Engineer: What surface of the target does the binder cover? These are the starting sequences.

Target, a bacterial YdhG-like domain-containing protein: MTAKPDSTKLTPEAQLRASIDKLDPKHQKLFRSVRAAVRKRFPTANELVYDYGHALVIGYSPEERGIDSILAIRGSAAGVSLYFNAGPKLPDPKRLLRGSGKQTRFIEVESASQLKHPDVEALIAAAIEQARVPLPSAASASKGKGRLIIKSDGAKKPPRRKPSKRRTEIKST

Binder, a 68-residue minibinder: MSIREVIHERAGLDLNSEDVERLAREVARRGGEDFDRYLREGDYRKLDDLLFIAFQPVFIDEDERRRQ

Predicted structure:
Amino acid sequence: MTAKPDSTKLTPEAQLRASIDKLDPKHQKLFRSVRAAVRKRFPTANELVYDYGHALVIGYSPEERGIDSILAIRGSAAGVSLYFNAGPKLPDPKRLLRGSGKQTRFIEVESASQLKHPDVEALIAAAIEQARVPLPSAASASKGKGRLIIKSDGAKKPPRRKPSKRRTEIKST
Amino acid sequence: MSIREVIHERAGLDLNSEDVERLAREVARRGGEDFDRYLREGDYRKLDDLLFIAFQPVFIDEDERRRQ
Repeated sequence: MTAKPDSTKLTPEAQLRASIDKLDPKHQKLFRSVRAAVRKRFPTANELVYDYGHALVIGYSPEERGIDSILAIRGSAAGVSLYFNAGPKLPDPKRLLRGSGKQTRFIEVESASQLKHPDVEALIAAAIEQARVPLPSAASASKGKGRLIIKSDGAKKPPRRKPSKRRTEIKST
Repeated sequence: MSIREVIHERAGLDLNSEDVERLAREVARRGGEDFDRYLREGDYRKLDDLLFIAFQPVFIDEDERRRQ
């Protein structure tokens, strides 16, 4: 059986590169270095890429759902951050986590070397342990590495702004 | 299924009713016609993607704005 190539489609790595190139130049190298460090820490996680225009997010997920991501890298005009889903439940005795939301906490990252700090490693290890959907075992080379998956394309237009249109169409059933 | 039922079944998060409603509004805003189509067609992979796309502005963009 012959697969039909899509000659207009960039590879996932090329698409991610294009998205990173849209970040503020002063954050691009940092984003790439943080990605390399997180990718090394999570070799079996899929990298799920969401390009929002104002922000670029890579979620590290055991499967293909972004909502299952253990943590995410976020790049924006503010810089590079690591976000922890279920962050409020993480043990954080050194009070490294920032944020006031109910669902996430984050660390601002100024260098990839921060991910090797023992206190940051402890947070990452705790996030892996608390994951609702566990990562595939990293002990088996035959499991294969996680894949890079483009979930949101920065060229795709968002829906037009509409006041409450969906609300009037939503009914109780 | 309603948006709220999709969130309860598929988000896998411990959301209170206020957060479910916030996420539902953002799913509706971002998905528009796509949400109805995905649900009608049973495209749960696309529904899950829409949930995560909406997660960012509901829970994460707010944190970033609070940094000032």

Analyst: It covers several strands and their neighboring loops, including an exposed patch formed by the target's Y50, Y52 and I67, with basic residues such as R65, R74 and K151 around it. The binder's third helix makes most of the contacts. All structures and outcomes here are computed, and none rests on a binding measurement.

Engineer: With the starting design as the running best, what do the binder mutations A11→M, N16→I and G31→V do?

Analyst: Their predicted effect is strongly negative. A11, in the first helix, originally grazes the target's R65 and I67, loop residue N16 grazes K102, and G31 in the second helix has no steady partner. All three become bulkier and more hydrophobic, but the variant has no reliable pose, so the cause stays open.

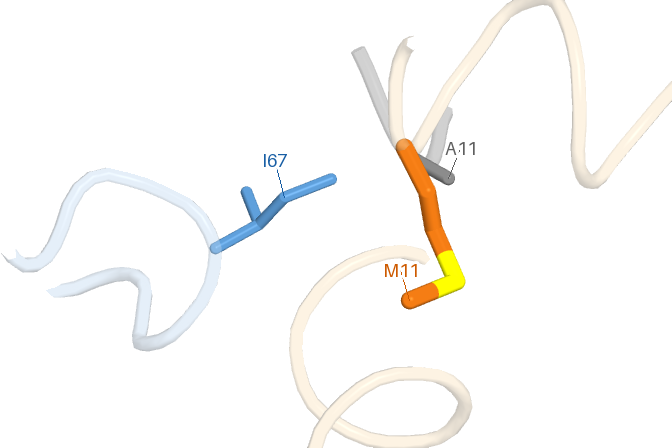
A11→M near the target's I67, with the old side chain in gray, the new one in orange and target residues in blue. Each close-up shows one of several predicted models, with close polar atoms joined by dashes; some don't hold up in repeat predictions, and the text doesn't count them.

Engineer: How about R30→M with F35→L?

Analyst: That variant ranks lower, and its placement is uncertain. Both positions lie in the second helix, where R30 only brushes the target's Y52 and P159 and F35 makes no lasting contact. Such sparse contacts do not explain the drop.

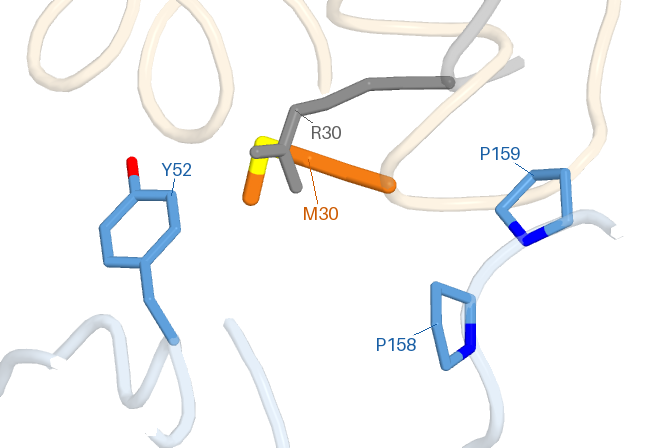
R30→M with the target's Y52, P158 and P159.

Engineer: Suppose R30→M comes with R45→N and D49→R.

Analyst: It ranks far lower, with no dependable pose. In the third helix, R45 barely reaches the target's E64, while D49 lies against K151 and forms a salt bridge with it. Arginine would put like charges together there, a plausible cost, though the other mutations may contribute.

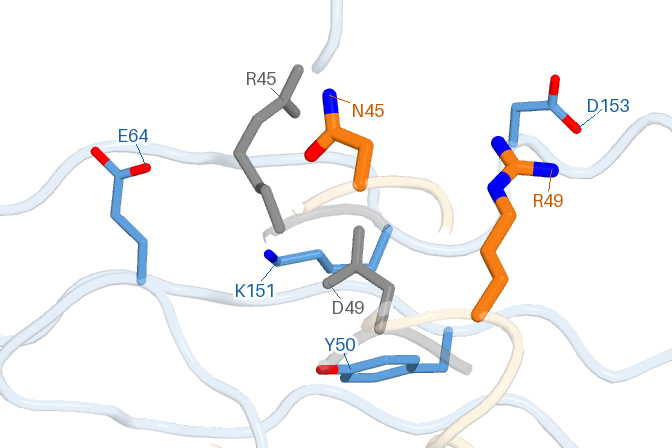
D49→R and R45→N with the target's Y50, E64, K151 and D153.

Engineer: What happens with L13→Y, D48→N and F59→L?

Analyst: The predicted effect is large and negative. Beforehand, loop residue L13 rests on the target's I67, while in the third helix D48 pairs with R65 and F59 leans on Q103. Asparagine keeps roughly the shape of aspartate but lacks the charge for that salt bridge. With no trustworthy pose, this is only a candidate explanation.

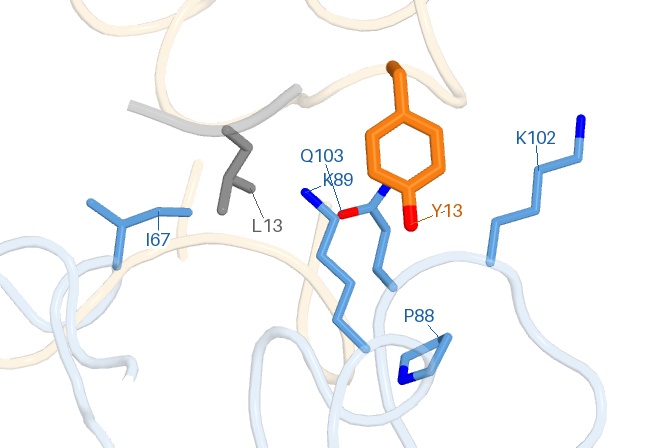
L13→Y with the target's I67, K102 and Q103.

Engineer: And D19→L together with F52→I?

Analyst: The pair ranks much lower and yields no convincing pose. D19, in the second helix, just touches the target's K102 and Q103. F52, in the third, sits against Y50, G66 and I67. Isoleucine may cover that patch less well than a flat ring, although losing an acid near a lysine could matter too.

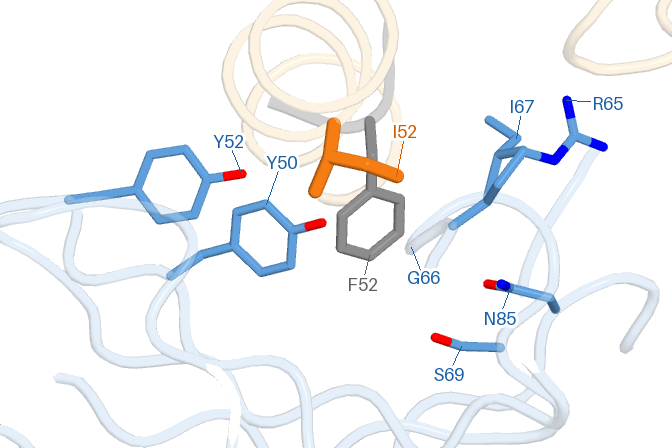
F52→I with the target's Y50, G66 and I67.

Engineer: Where do E33→D, F35→H and D63→S land?

Analyst: Far lower, without a clear binding arrangement. E33 and F35 have no steady target partners, but D63 in the third helix hydrogen-bonds to the target's T104 and the backbone of G101. Serine may be too short to do both, and histidine at 35 might disturb the binder's own packing.

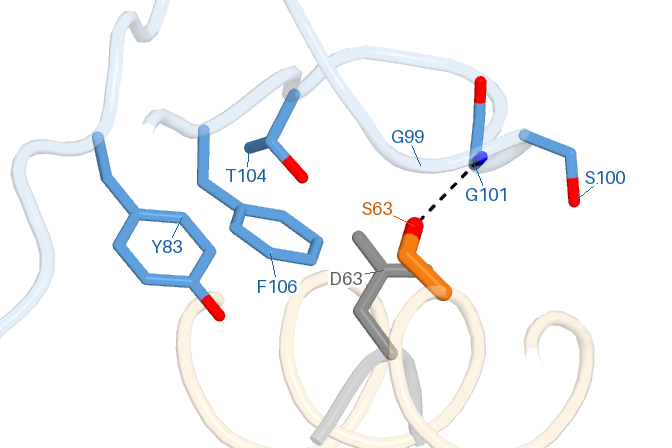
D63→S with the target's G101, T104 and Y83.

Engineer: What about three tryptophans, A11→W, F35→W and D48→W?

Analyst: The predicted effect is heavily negative, and no pose is credible. Position 48 loses the acid that pairs with the target's R65, and a large ring replaces the small alanine beside R65 and I67. Crowding there, or within the binder at 35, is conceivable.

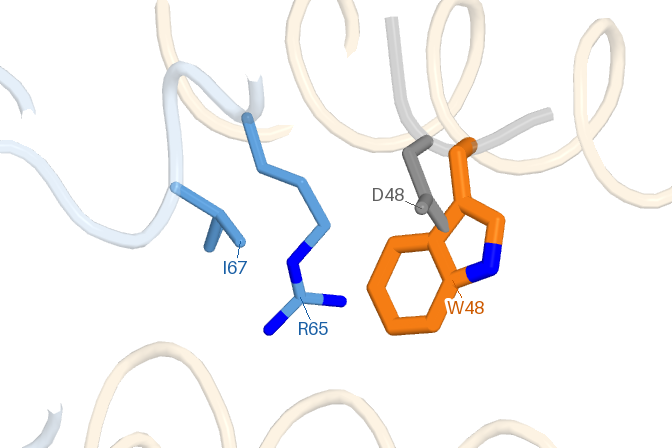
D48→W with the target's R65 and I67.

Engineer: How does G12→S, F59→L and R67→I fare?

Analyst: It ranks much lower, with its position on the target unresolved. The binder's R67, near the end of the third helix, hydrogen-bonds to the target's S81 and Y83, lies on F106 and forms a salt bridge with E108. Isoleucine cannot supply those polar interactions. The variant also shrinks F59 beside Q103 and replaces a flexible loop glycine that skims R132, so blame cannot be assigned.

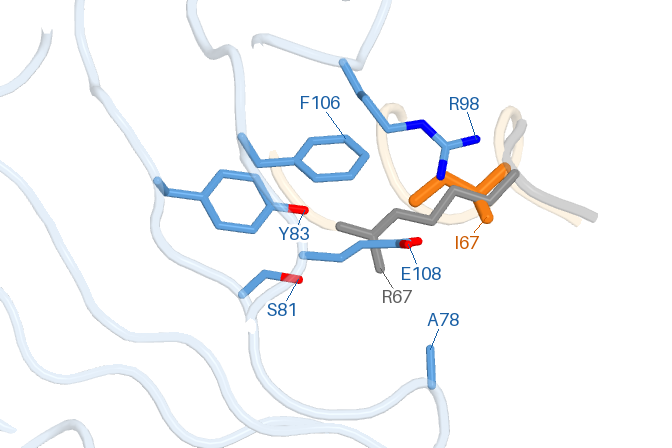
R67→I with the target's S81, Y83, F106 and E108.

Engineer: What comes of G31→A, D34→E and I60→P?

Analyst: A strongly negative predicted effect, with no reliable pose. Positions 31 and 34 have no stable target contacts, whereas I60 nestles against the target's R74, Y83 and T104. Proline lacks the backbone hydrogen that a helix needs, so it may distort the main binding helix as well as remove that packing.

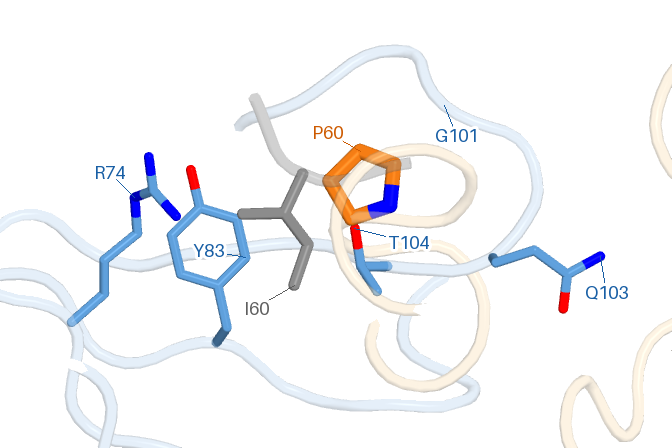
I60→P with the target's R74, Y83 and T104.

Engineer: Take L13→Y, D34→E and P57→R.

Analyst: This variant ranks higher and becomes the running best, carrying all three forward. Y13 keeps the contact with the target's I67 and also reaches N85. E34 still has no steady partner, and the binder's R57 merely brushes H54. Elsewhere, D49 gains a hydrogen bond to the target's Y50, and I53 settles against its Y52. Removing a proline may regularize the third helix, though no mutation is isolated. L13→Y and D34→E both appear in earlier, lower-ranked variants, so a group's result need not describe each member.

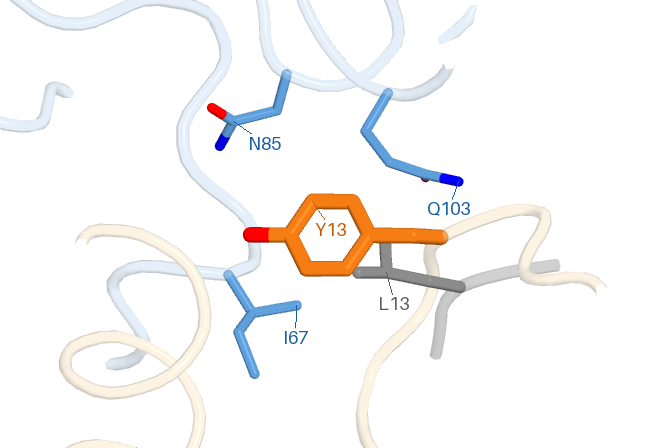
L13→Y with the target's I67, N85 and Q103.

Engineer: On that background, what do N16→E and E64→Y do?

Analyst: They rank far lower. The binder's E64, in the third helix, has a salt bridge to the target's R74 and a hydrogen bond to S76, and tyrosine leaves only a faint touch on R74. E16 loses the light contact with K102. The pose shifts, and the binder's D14 and L15 lose their hold on Q103. The missing charge pair is a likely contributor.

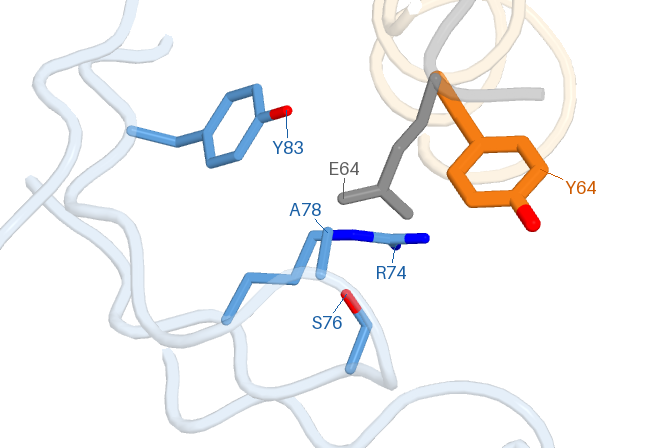
E64→Y with the target's R74, S76 and A78.

Engineer: And R30→P, R45→F and D61→G?

Analyst: The predicted effect is negative. D61, in the third helix, hydrogen-bonds to the target's H54 and pairs with R74, and glycine keeps neither contact. F45 rests on the target's E64 where arginine makes a salt bridge, and P30 loses a slight touch on D153 and G154. The binder moves, and new hydrogen bonds from its Y13 and Q56 apparently do not compensate. Proline and glycine may also weaken their helices.

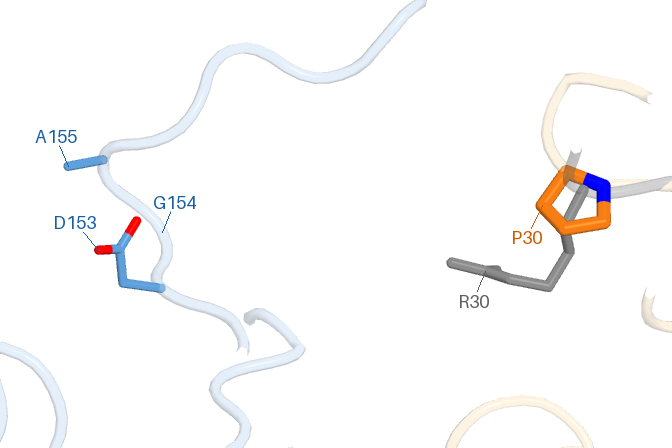
R30→P with the target's D153, G154 and A155.

Engineer: What is the result of N16→D with G31→Y?

Analyst: The predicted effect is positive, and both enter the running best. D16 turns a glancing contact with the target's K102 into a salt bridge, and Y31 lies against K157 where glycine has no steady contact. The binder's D19 and E34 also gain salt bridges to K102 and K157, respectively, though Y13 leaves N85 and D49 loses its bond to Y50. Engaging these lysines seems useful. Charge alone may not suffice, since glutamate at 16 finds no partner in its shifted variant.

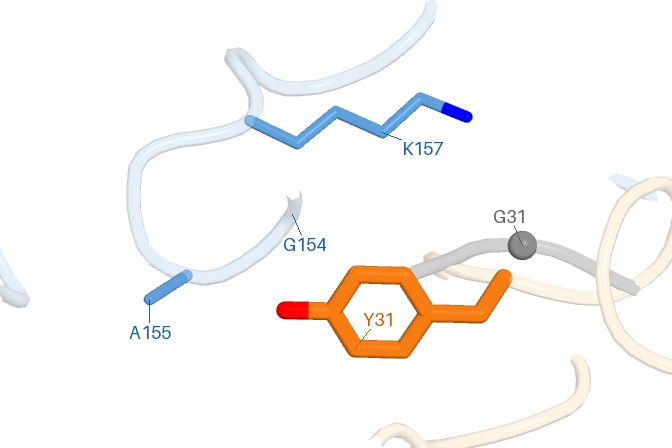
G31→Y with the target's G154, A155 and K157.

Engineer: How do L15→I, F52→Y and I60→Y compare?

Analyst: They rank about level, so the running best stays. I15 still touches the target's Q103, and the binder's new Y52 covers Y50, G66 and I67 as phenylalanine does. Y60 keeps the isoleucine's partners, reaches the target's V57, and adds hydrogen bonds to N85 and, through a backbone group, Y83. D19 loses its salt bridge to K102. These substitutions seem tolerated together, but the extra contacts bring no net gain.

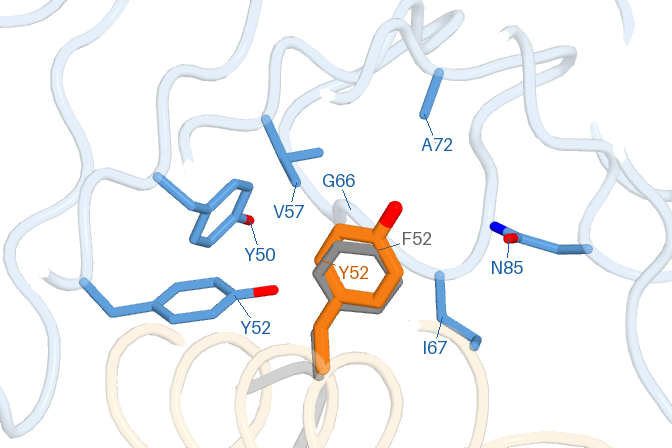
F52→Y with the target's Y50, G66 and I67.

Engineer: What about L15→G, E33→M and R66→F?

Analyst: That combination ranks much lower. G15 gives up the packing on the target's Q103, M33 loses a salt bridge to R160, and F66 loses a marginal contact with S100. The pose changes, and the binder's D16 and E18 both part from K102. Leucine may help seat the loop that positions those acids, though that is an inference.

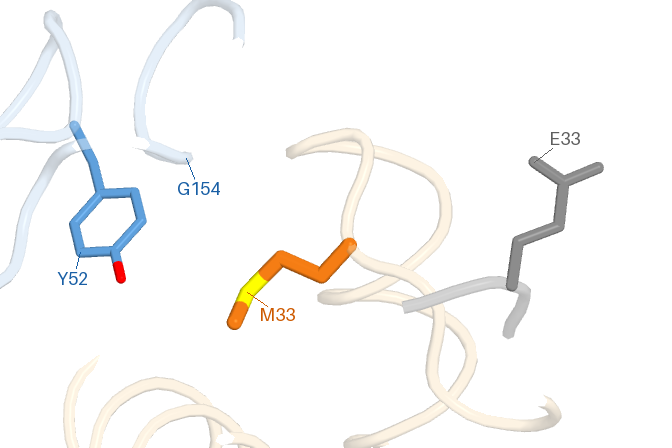
E33→M with the target's Y52 and G154.

Engineer: And if the mutations are D16→L, R30→E and D48→K?

Analyst: The predicted effect is sharply negative, and no dependable pose emerges. Leucine removes the acid paired with the target's K102, and lysine puts a positive charge where D48 pairs with R65. R30 only skims the stretch from K157 to R160. Every variant that replaces D48 ranks far lower, which suggests that acid matters, although it never changes alone.

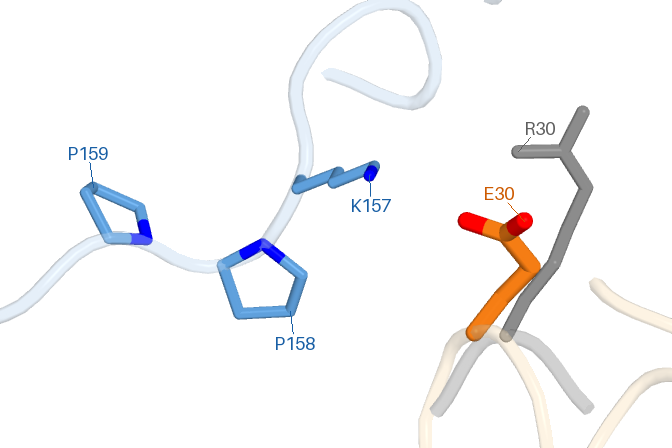
R30→E with the target's K157, P158 and P159.

Engineer: How do D14→A, R45→L and F55→M turn out?

Analyst: The variant ranks higher, and the running best takes all three. In the loop, position 14 trades a salt bridge with the target's K89 for a backbone hydrogen bond to Q103. L45 barely meets the target's E64, giving up another salt bridge. In the third helix, M55 only grazes I67, whereas phenylalanine rests on I67, Q103 and T104. E34 also parts from K157, and I60 from T104. In return, A11 settles on I67, and D49 packs against Y50 and hydrogen-bonds to it. The binder may sit more snugly, but the contacts do not clearly explain the gain.

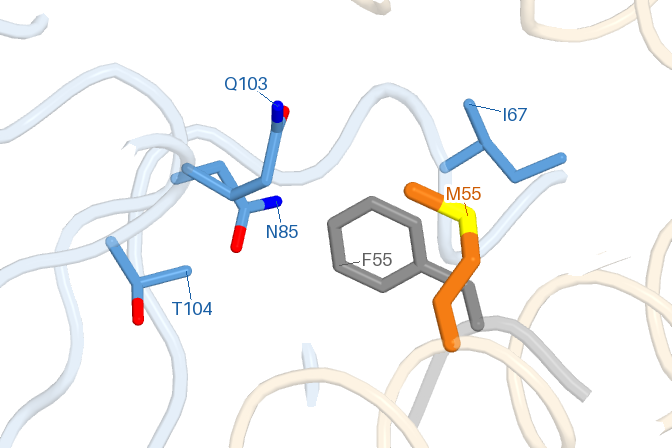
F55→M with the target's I67, Q103 and T104.

Engineer: What do D36→W and I53→W do?

Analyst: They rank far lower. Position 36, in the second helix, has no steady target contact either way. I53, in the third, fits against the target's Y50 and Y52, while tryptophan keeps Y52 but leaves Y50 for A155 and K156. The pose shifts, costing the A14 bond to Q103, the D19 bridge to K102 and the R57 contact with the target's Y52. The ring may be too large for this spot.

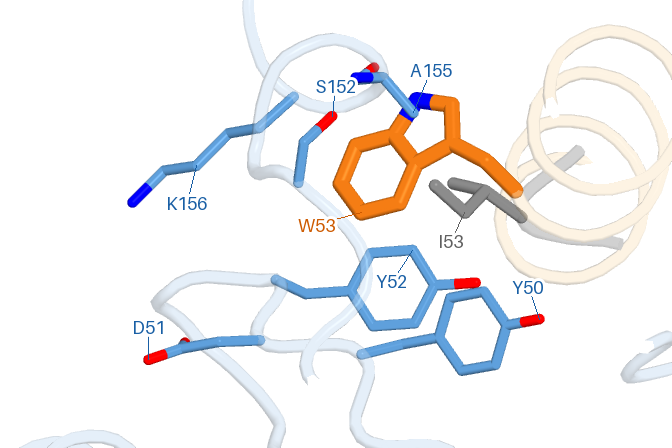
I53→W with the target's Y50, Y52, A155 and K156.

Engineer: Which design is best overall?

Analyst: The one carrying L13→Y, D14→A, N16→D, G31→Y, D34→E, R45→L, F55→M and P57→R. It ranks far higher than the start, and its predicted interface is confident.

Its sequence is: MSIREVIHERAGYALDSEDVERLAREVARRYGEEFDRYLREGDYLKLDDLLFIAMQRVFIDEDERRRQ

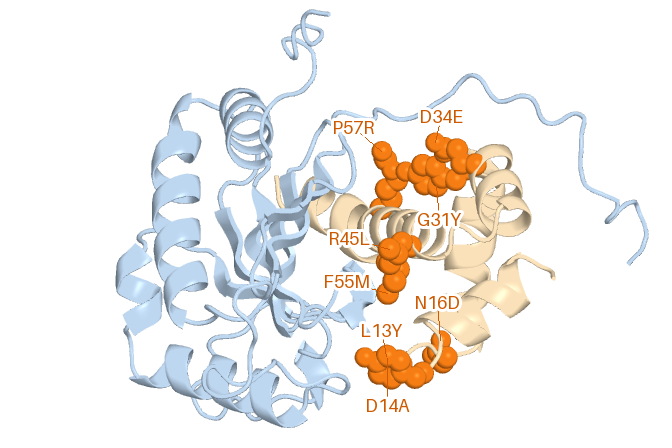
The whole final complex, with the target in pale blue, the binder in pale orange and side chains that differ from the start as orange spheres.

Engineer: So what does this target want from a binder?

Analyst: The predictions favor an unbroken third helix with hydrophobic side chains in the middle of its binding face. That means an aromatic ring at 52 over the target's Y50, G66 and I67, a moderate-sized residue such as isoleucine at 53 against its Y50 and Y52, and isoleucine or tyrosine at 60 against R74 and Y83.

Around that center, they favor acids facing the target's basic residues: binder D48 for R65, D49 for K151, D61 and E64 for R74, and D16, E18 and D19 for K102. Leucine or isoleucine at 15 suits the contact with Q103.

They disfavor removing or reversing those charges, putting proline or glycine in the binding helix, and adding tryptophan at 53. Since mutations always come in groups, each single-position preference remains an inference.